# A nanobody against a loop of a DUF2283 protein

A lone tryptophan begins the stretch of loop that this nanobody faces on its target, a DUF2283 domain-containing protein from a Chloroflexota bacterium. Every structure and every conclusion about binding here comes from computational prediction, and none from measurement.

Target sequence: MMLIEYDPEADALYIRLTKDESGHGEVSHTRELDEQRRVDIGEADEVIGVEILWASQGFTLAGLPQRREIGEALNSLGTFASVS

Starting nanobody: QVQLVESGGGSVQAGGSLRLSCAASGTISSVEAMGWFRQAPGKEREGVAALLTSSGSTYYADSVKGRFTVSLDNAKNTVYLQMNSLKPEDTALYYCAASDGGIIGQPGPRAYGYWGQGTQVTVSA

A model of the two together, with the target as the first chain:
Amino acid sequence: MMLIEYDPEADALYIRLTKDESGHGEVSHTRELDEQRRVDIGEADEVIGVEILWASQGFTLAGLPQRREIGEALNSLGTFASVS
Amino acid sequence: QVQLVESGGGSVQAGGSLRLSCAASGTISSVEAMGWFRQAPGKEREGVAALLTSSGSTYYADSVKGRFTVSLDNAKNTVYLQMNSLKPEDTALYYCAASDGGIIGQPGPRAYGYWGQGTQVTVSA
Repeated sequence: MMLIEYDPEADALYIRLTKDESGHGEVSHTRELDEQRRVDIGEADEVIGVEILWASQGFTLAGLPQRREIGEALNSLGTFASVS
Repeated sequence: QVQLVESGGGSVQAGGSLRLSCAASGTISSVEAMGWFRQAPGKEREGVAALLTSSGSTYYADSVKGRFTVSLDNAKNTVYLQMNSLKPEDTALYYCAASDGGIIGQPGPRAYGYWGQGTQVTVSA
């Protein structure tokens, strides 16, 4: 199950892509896609989650793991500015 | 590779209308979002409108809401920007842009990987 958390004070969105029940502590390193988008990677080179900075200003899903599922989940929430 | 060609720019008096077109060609099946940007002299390029190709969802800058409409003709692979009630401040070089990934909201130019050459819109008082 994809978990989506938004911190309005930081304007940061976190999308957890693993179904790990523990939730935390499995990130081995973080890969910066650009200044706005970061991907957390586990020890087995698996994707743990994605962090989006300045999320209310909009962002691209290009290059994200599971980008279509992420887009559908965010659209169904209706919580972000500009998701029609 | 995606190629974008804008047309429909020109000069019009305030209160008038113009319709811009953006014809897309190449590997267009990979395009998931298209948008319109504009840049006036001395200003940064700003987003005007965007459209998600799969859902048809549209997004608009506050300054153009109610006046501009973005639409897609799938049969012609062409995105349009209908501009009504034009104002002198709408004067700018208008660009079509495309992304082979989805977008959320109306992000800035860095979210788009393909660009047209631009078409000039001039609105006189």

Numbering is sequential along each chain, without an antibody scheme. Edits always refer to the nanobody, and each round is compared with the baseline, the best design so far.

At the start, CDR3 makes most of the contacts. Its G102 and I104 form backbone hydrogen bonds with the target's F59–L61 segment, P107 rests on target G58 and F59, and A111 on target T60. Salt bridges join nanobody R110 to target E35, and E32 in CDR1 to target R67 and R68.

## The backbone pairing at target F59–L61

Round 1 combines G102A, I104V and G105K, and predicted affinity is far lower. In the baseline, G102 bonds to target T60 and L61, while I104 lies against target F59, L61 and L74. The variant has no reliable placement on the target, so the contacts cannot explain the loss.

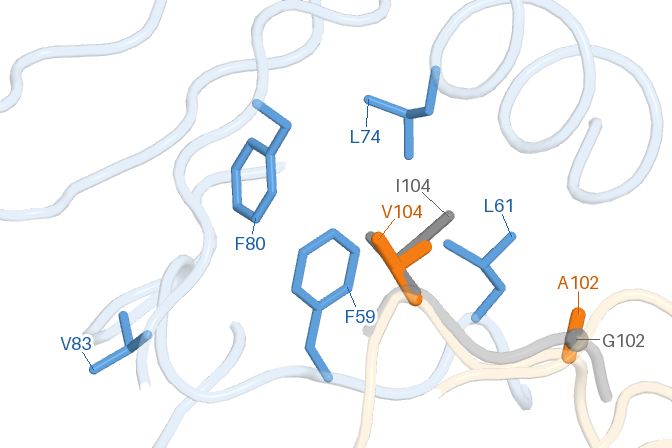
I104V and G102A near target F59, L61 and L74, with old side chains gray, new ones orange and target residues blue. The close-ups each come from a single predicted structure, whose polar contacts are dashed; a bond that most other predictions lack is treated as absent in the text.

With G102F, I104Y and P107S in round 2, predicted affinity falls sharply. Two aromatic rings enter the segment that pairs with the target backbone, and the proline against target G58 and F59 is removed. Crowding is plausible, but no dependable complex emerges to show it.

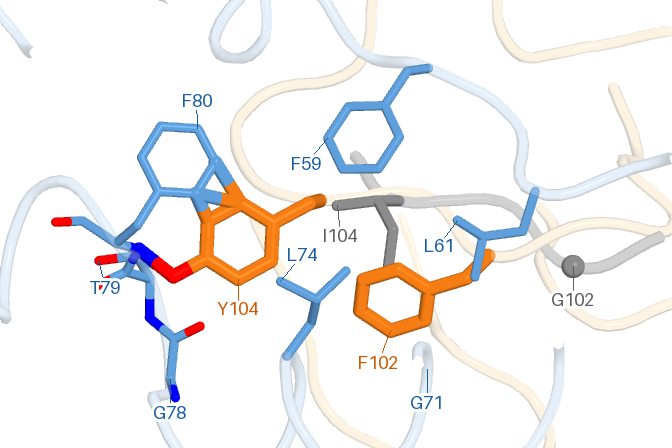
I104Y and G102F near target F59, L61 and L74.

Round 3 tries E32D, G101Y and I104W, giving much lower predicted affinity and an unresolved binding mode. Aspartate has less reach than the glutamate that pairs with target R67 and R68. Tryptophan may also be too large for the hydrophobic patch that I104 occupies.

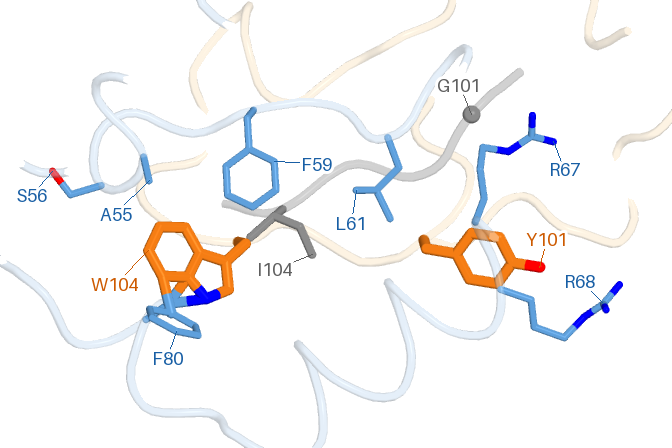
I104W and G101Y near target F59, L61, R67 and R68.

## The CDR3 turn and target E35, W54 and Q57

T58V, S99Y and R110G make up round 4, and predicted affinity is again far lower, with no trustworthy placement. Nanobody T58 has no consistent contact and S99 only grazes target T60. The clearest sacrifice is the salt bridge from R110 to target E35, which glycine cannot make.

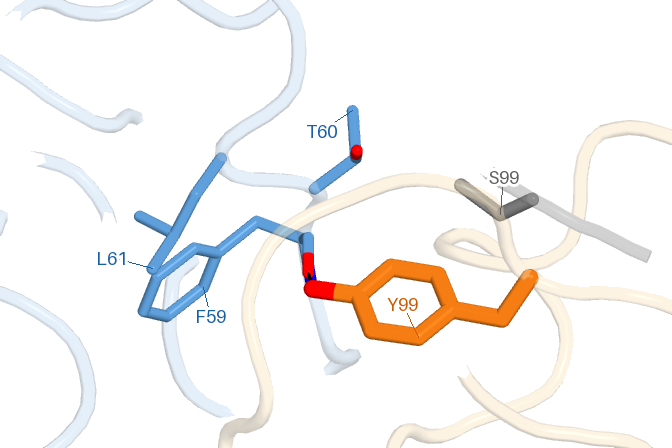
S99Y near target F59, T60 and L61.

Round 5 makes the single edit P107D, and predicted affinity is higher. The proline's contact with target G58 and F59 disappears, and aspartate finds no steady partner, but the nanobody shifts. R110 now lies against target Q36 and W54 and forms a backbone hydrogen bond with Q57. E32 loses both salt bridges, and A111 moves from target T60 to G58 and F59. Removing the rigid proline probably lets CDR3 settle differently. This design becomes the baseline.

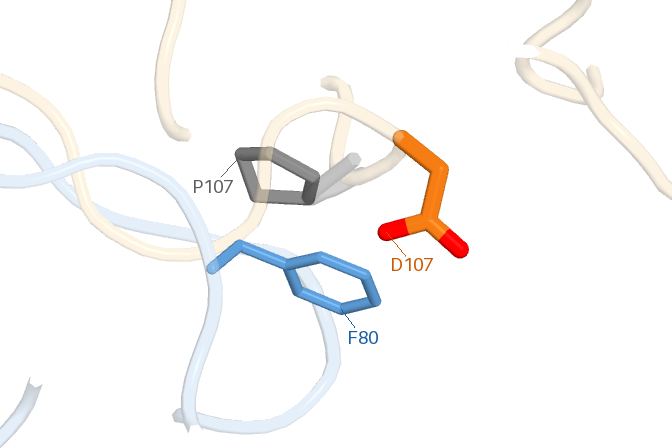
P107D near target F80, with the earlier nanobody overlaid on the new pose.

For G101L, D107L and R110T in round 6, predicted affinity is much lower and the pose is uncertain. Positions 101 and 107 contribute little direct contact in the baseline, whereas R110 engages target E35, Q36, W54 and Q57. Its replacement is the likeliest cause.

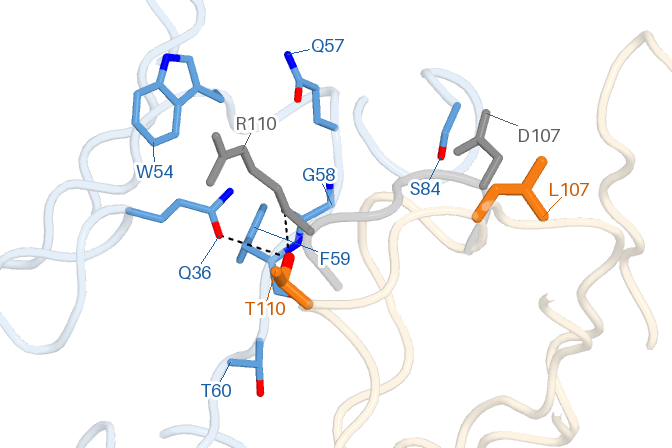
R110T and D107L near target Q36, W54 and Q57.

Round 7 introduces Y59R, R110H and A111Y, and predicted affinity drops steeply, leaving no credible complex. Nanobody Y59 has no regular contact to lose. Histidine, shorter than arginine and mostly neutral, is a poor partner for target E35, and tyrosine may not fit where A111 meets target G58 and F59.

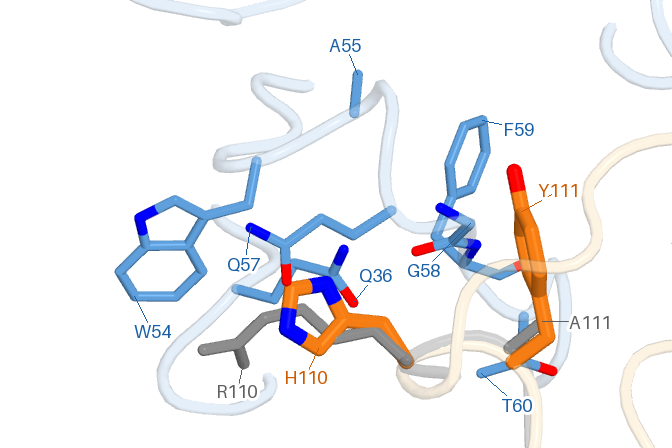
R110H and A111Y near target W54, Q57 and F59, with the variant overlaid on the baseline pose.

In round 8, S99W, D107S and A111G yield far lower predicted affinity. Tryptophan adds bulk near target T60, and glycine removes the methyl group facing target G58 and F59. With the pose undetermined, these effects cannot be separated.

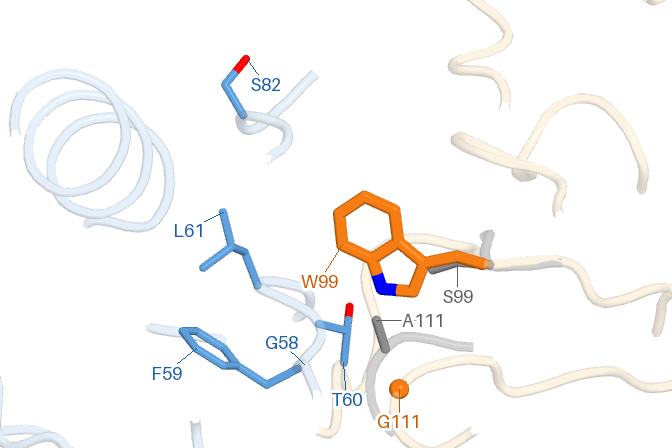
A111G and S99W near target G58, F59 and T60, with the variant overlaid on the baseline pose.

Round 9 tests S99V, G102E and Q106D, and predicted affinity is much lower, again without a reliable placement. Of the three original residues, only G102 is firmly engaged, bonding to target T60 and L61. A long, charged side chain may disturb that close approach.

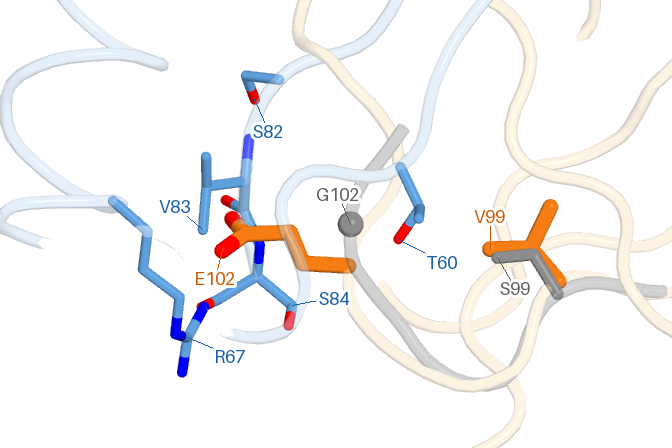
G102E and S99V near target T60 and R67, with the variant overlaid on the baseline pose.

R110T alone, in round 10, leaves predicted affinity far lower and the complex unresolved. Threonine has neither the charge to pair with target E35 nor the length to lie along Q36 and W54. This one edit would suffice to account for round 6.

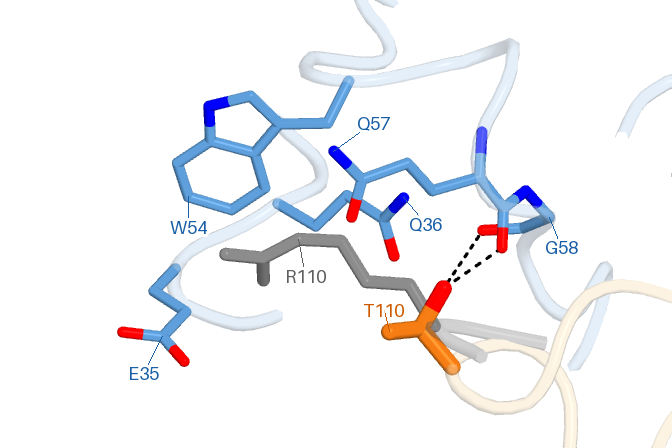
R110T near target E35, Q36, W54 and Q57.

Round 11 brings Q106G, D107F and G113A, with a large fall in predicted affinity and no settled pose. None of the replaced residues holds a steady contact, so the contacts offer no explanation, though the shape of CDR3 may change.

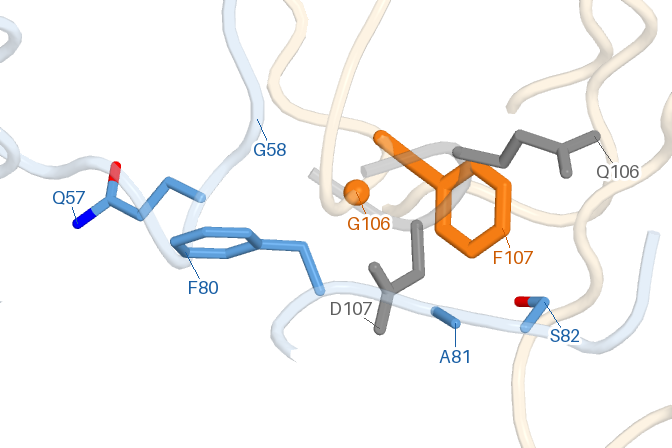
Q106G and D107F near target Q57, G58 and F80.

## The target's C-terminal tail and the neighboring loop

Round 12 combines I103V, I104V and G105K, and predicted affinity is higher. V104 keeps the backbone bond to target F59 and the contacts with F59, L61 and L74, and adds F80 and V83. Positions 103 and 105, previously marginal, now bond to the target's tail: V103 to S84, and K105 to S82 while also touching S56. Nanobody E32 regains its salt bridge to target R67.

Slightly smaller side chains may let the tail lie along CDR3, although no edit is isolated. Two of these edits also appear in round 1, so their effect evidently depends on the surrounding sequence. All three enter the baseline.

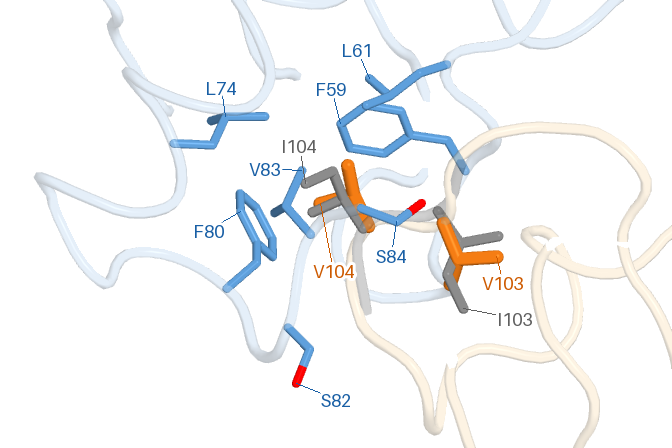
I104V and I103V near target F59, L61, F80, V83 and S84.

With V103I, V104I and R110D in round 13, predicted affinity is far lower and no dependable pose remains. Both isoleucines belong to earlier designs that do dock. Suspicion therefore falls on aspartate, which replaces the partner of target E35 with a like charge.

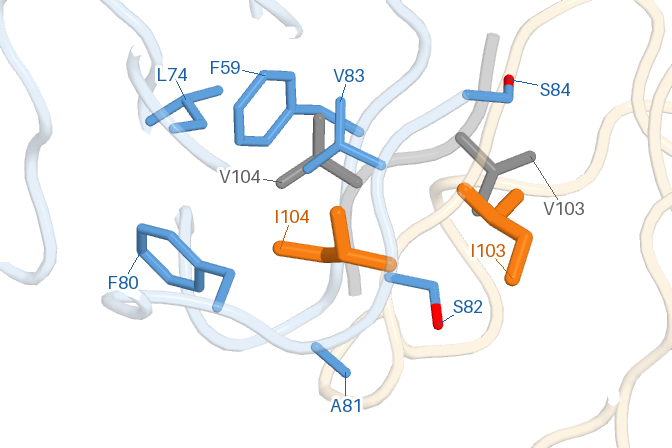
V104I and V103I near target F59, L74 and V83, with the variant overlaid on the baseline pose.

Round 14 applies L52M, G101N and G108S, and predicted affinity is much lower, with the placement uncertain. In the baseline, L52 of CDR2 touches target S84, while G101 and G108 only skim the target. The glycines may permit backbone angles that CDR3 needs.

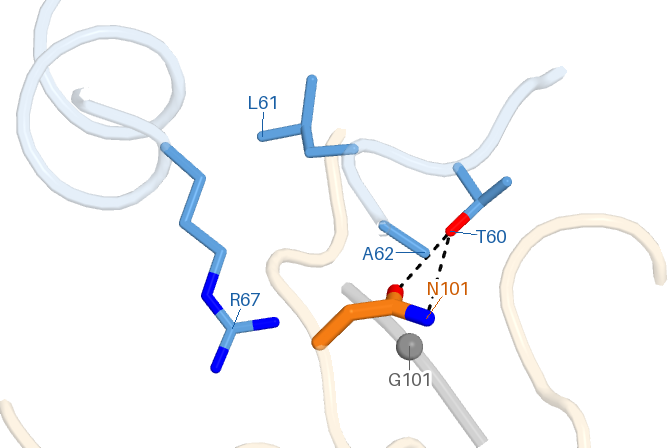
G101N near target T60, A62 and R67.

The single edit P109G in round 15 also gives far lower predicted affinity and no reliable complex. P109 makes only glancing contact with target Q57, too little to explain the result. Its ring probably holds the backbone in a shape that presents the adjacent R110.

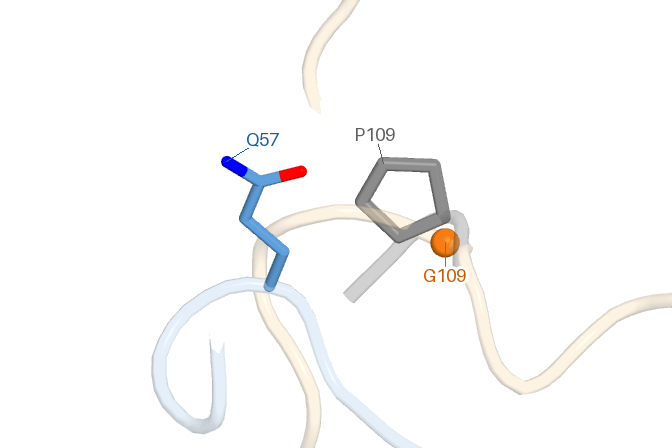
P109G near target Q57, with the variant overlaid on the baseline pose.

For L52I, G102A and D107L in round 16, predicted affinity is higher. A102 keeps the backbone bonds to target T60 and L61 and adds nonpolar contact with L61. I52 lets go of target S84, and L107, like the aspartate, has no steady partner. Also lost are the E32 salt bridge to target R67, the V104 contact with target F80 and a Q106 hydrogen bond to target S82. The new methyl group may contribute, but credit belongs to the set, which becomes the baseline.

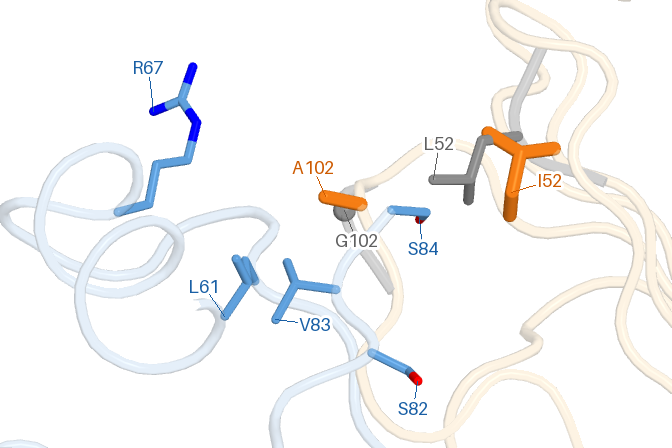
G102A and L52I near target L61, R67 and S84.

Round 17 tests K105N, Q106T and R110N, and predicted affinity is far lower. N105 keeps lysine's contact with target F80, gives up G58 and bonds to the A55 backbone. V104 regains target F80, and position 106 stays unengaged. N110 retains its backbone bond and contact with target Q57 but loses a further bond to it, the E35 salt bridge and the contacts with Q36 and W54. These losses probably outweigh the gains.

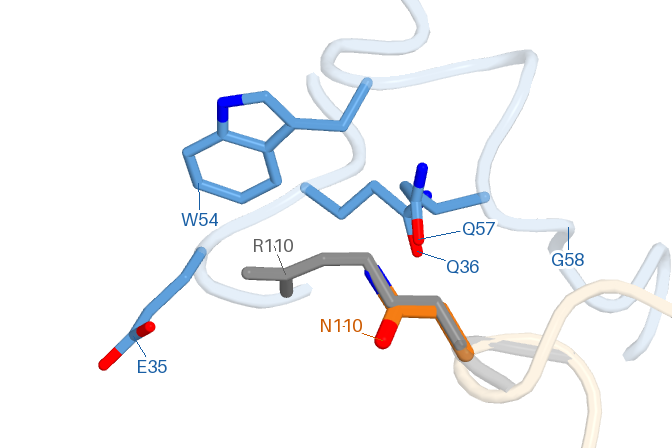
R110N near target E35, Q36, W54 and Q57.

## What the target asks of a binder

The best design comes from round 16 and differs from the start by L52I, G102A, I103V, I104V, G105K and P107L. Its predicted affinity is far higher than the starting nanobody's, and its interface is modelled with moderate confidence.

Final nanobody: QVQLVESGGGSVQAGGSLRLSCAASGTISSVEAMGWFRQAPGKEREGVAALITSSGSTYYADSVKGRFTVSLDNAKNTVYLQMNSLKPEDTALYYCAASDGAVVKQLGPRAYGYWGQGTQVTVSA

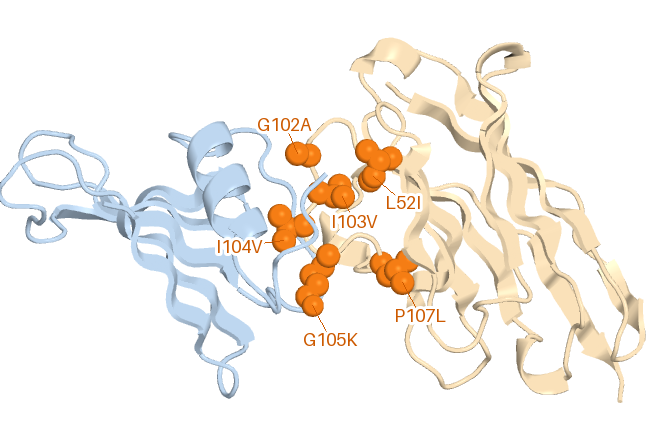
The final complex, with the target pale blue, the nanobody pale orange and side chains that differ from the start as orange spheres.

The predictions favor a CDR3 that pairs its backbone with target F59–L61, using a small residue at 102 and a branched aliphatic one at 104 against target F59, L61 and L74. Alanine and valine fill these roles in the best design. Lysine at 105 lies against target G58 and F80, and alanine at 111 against G58 and F59.

Position 110 calls for arginine, whose charge meets target E35 and whose long side chain lies along Q36, W54 and Q57. Every variant replacing it has far lower predicted affinity. The models also favor keeping proline at 109 and replacing the one at 107, and they can do without the E32 salt bridges. Bulky residues at 99, 101, 102, 104 and 111 look best avoided, though that evidence comes only from combined edits.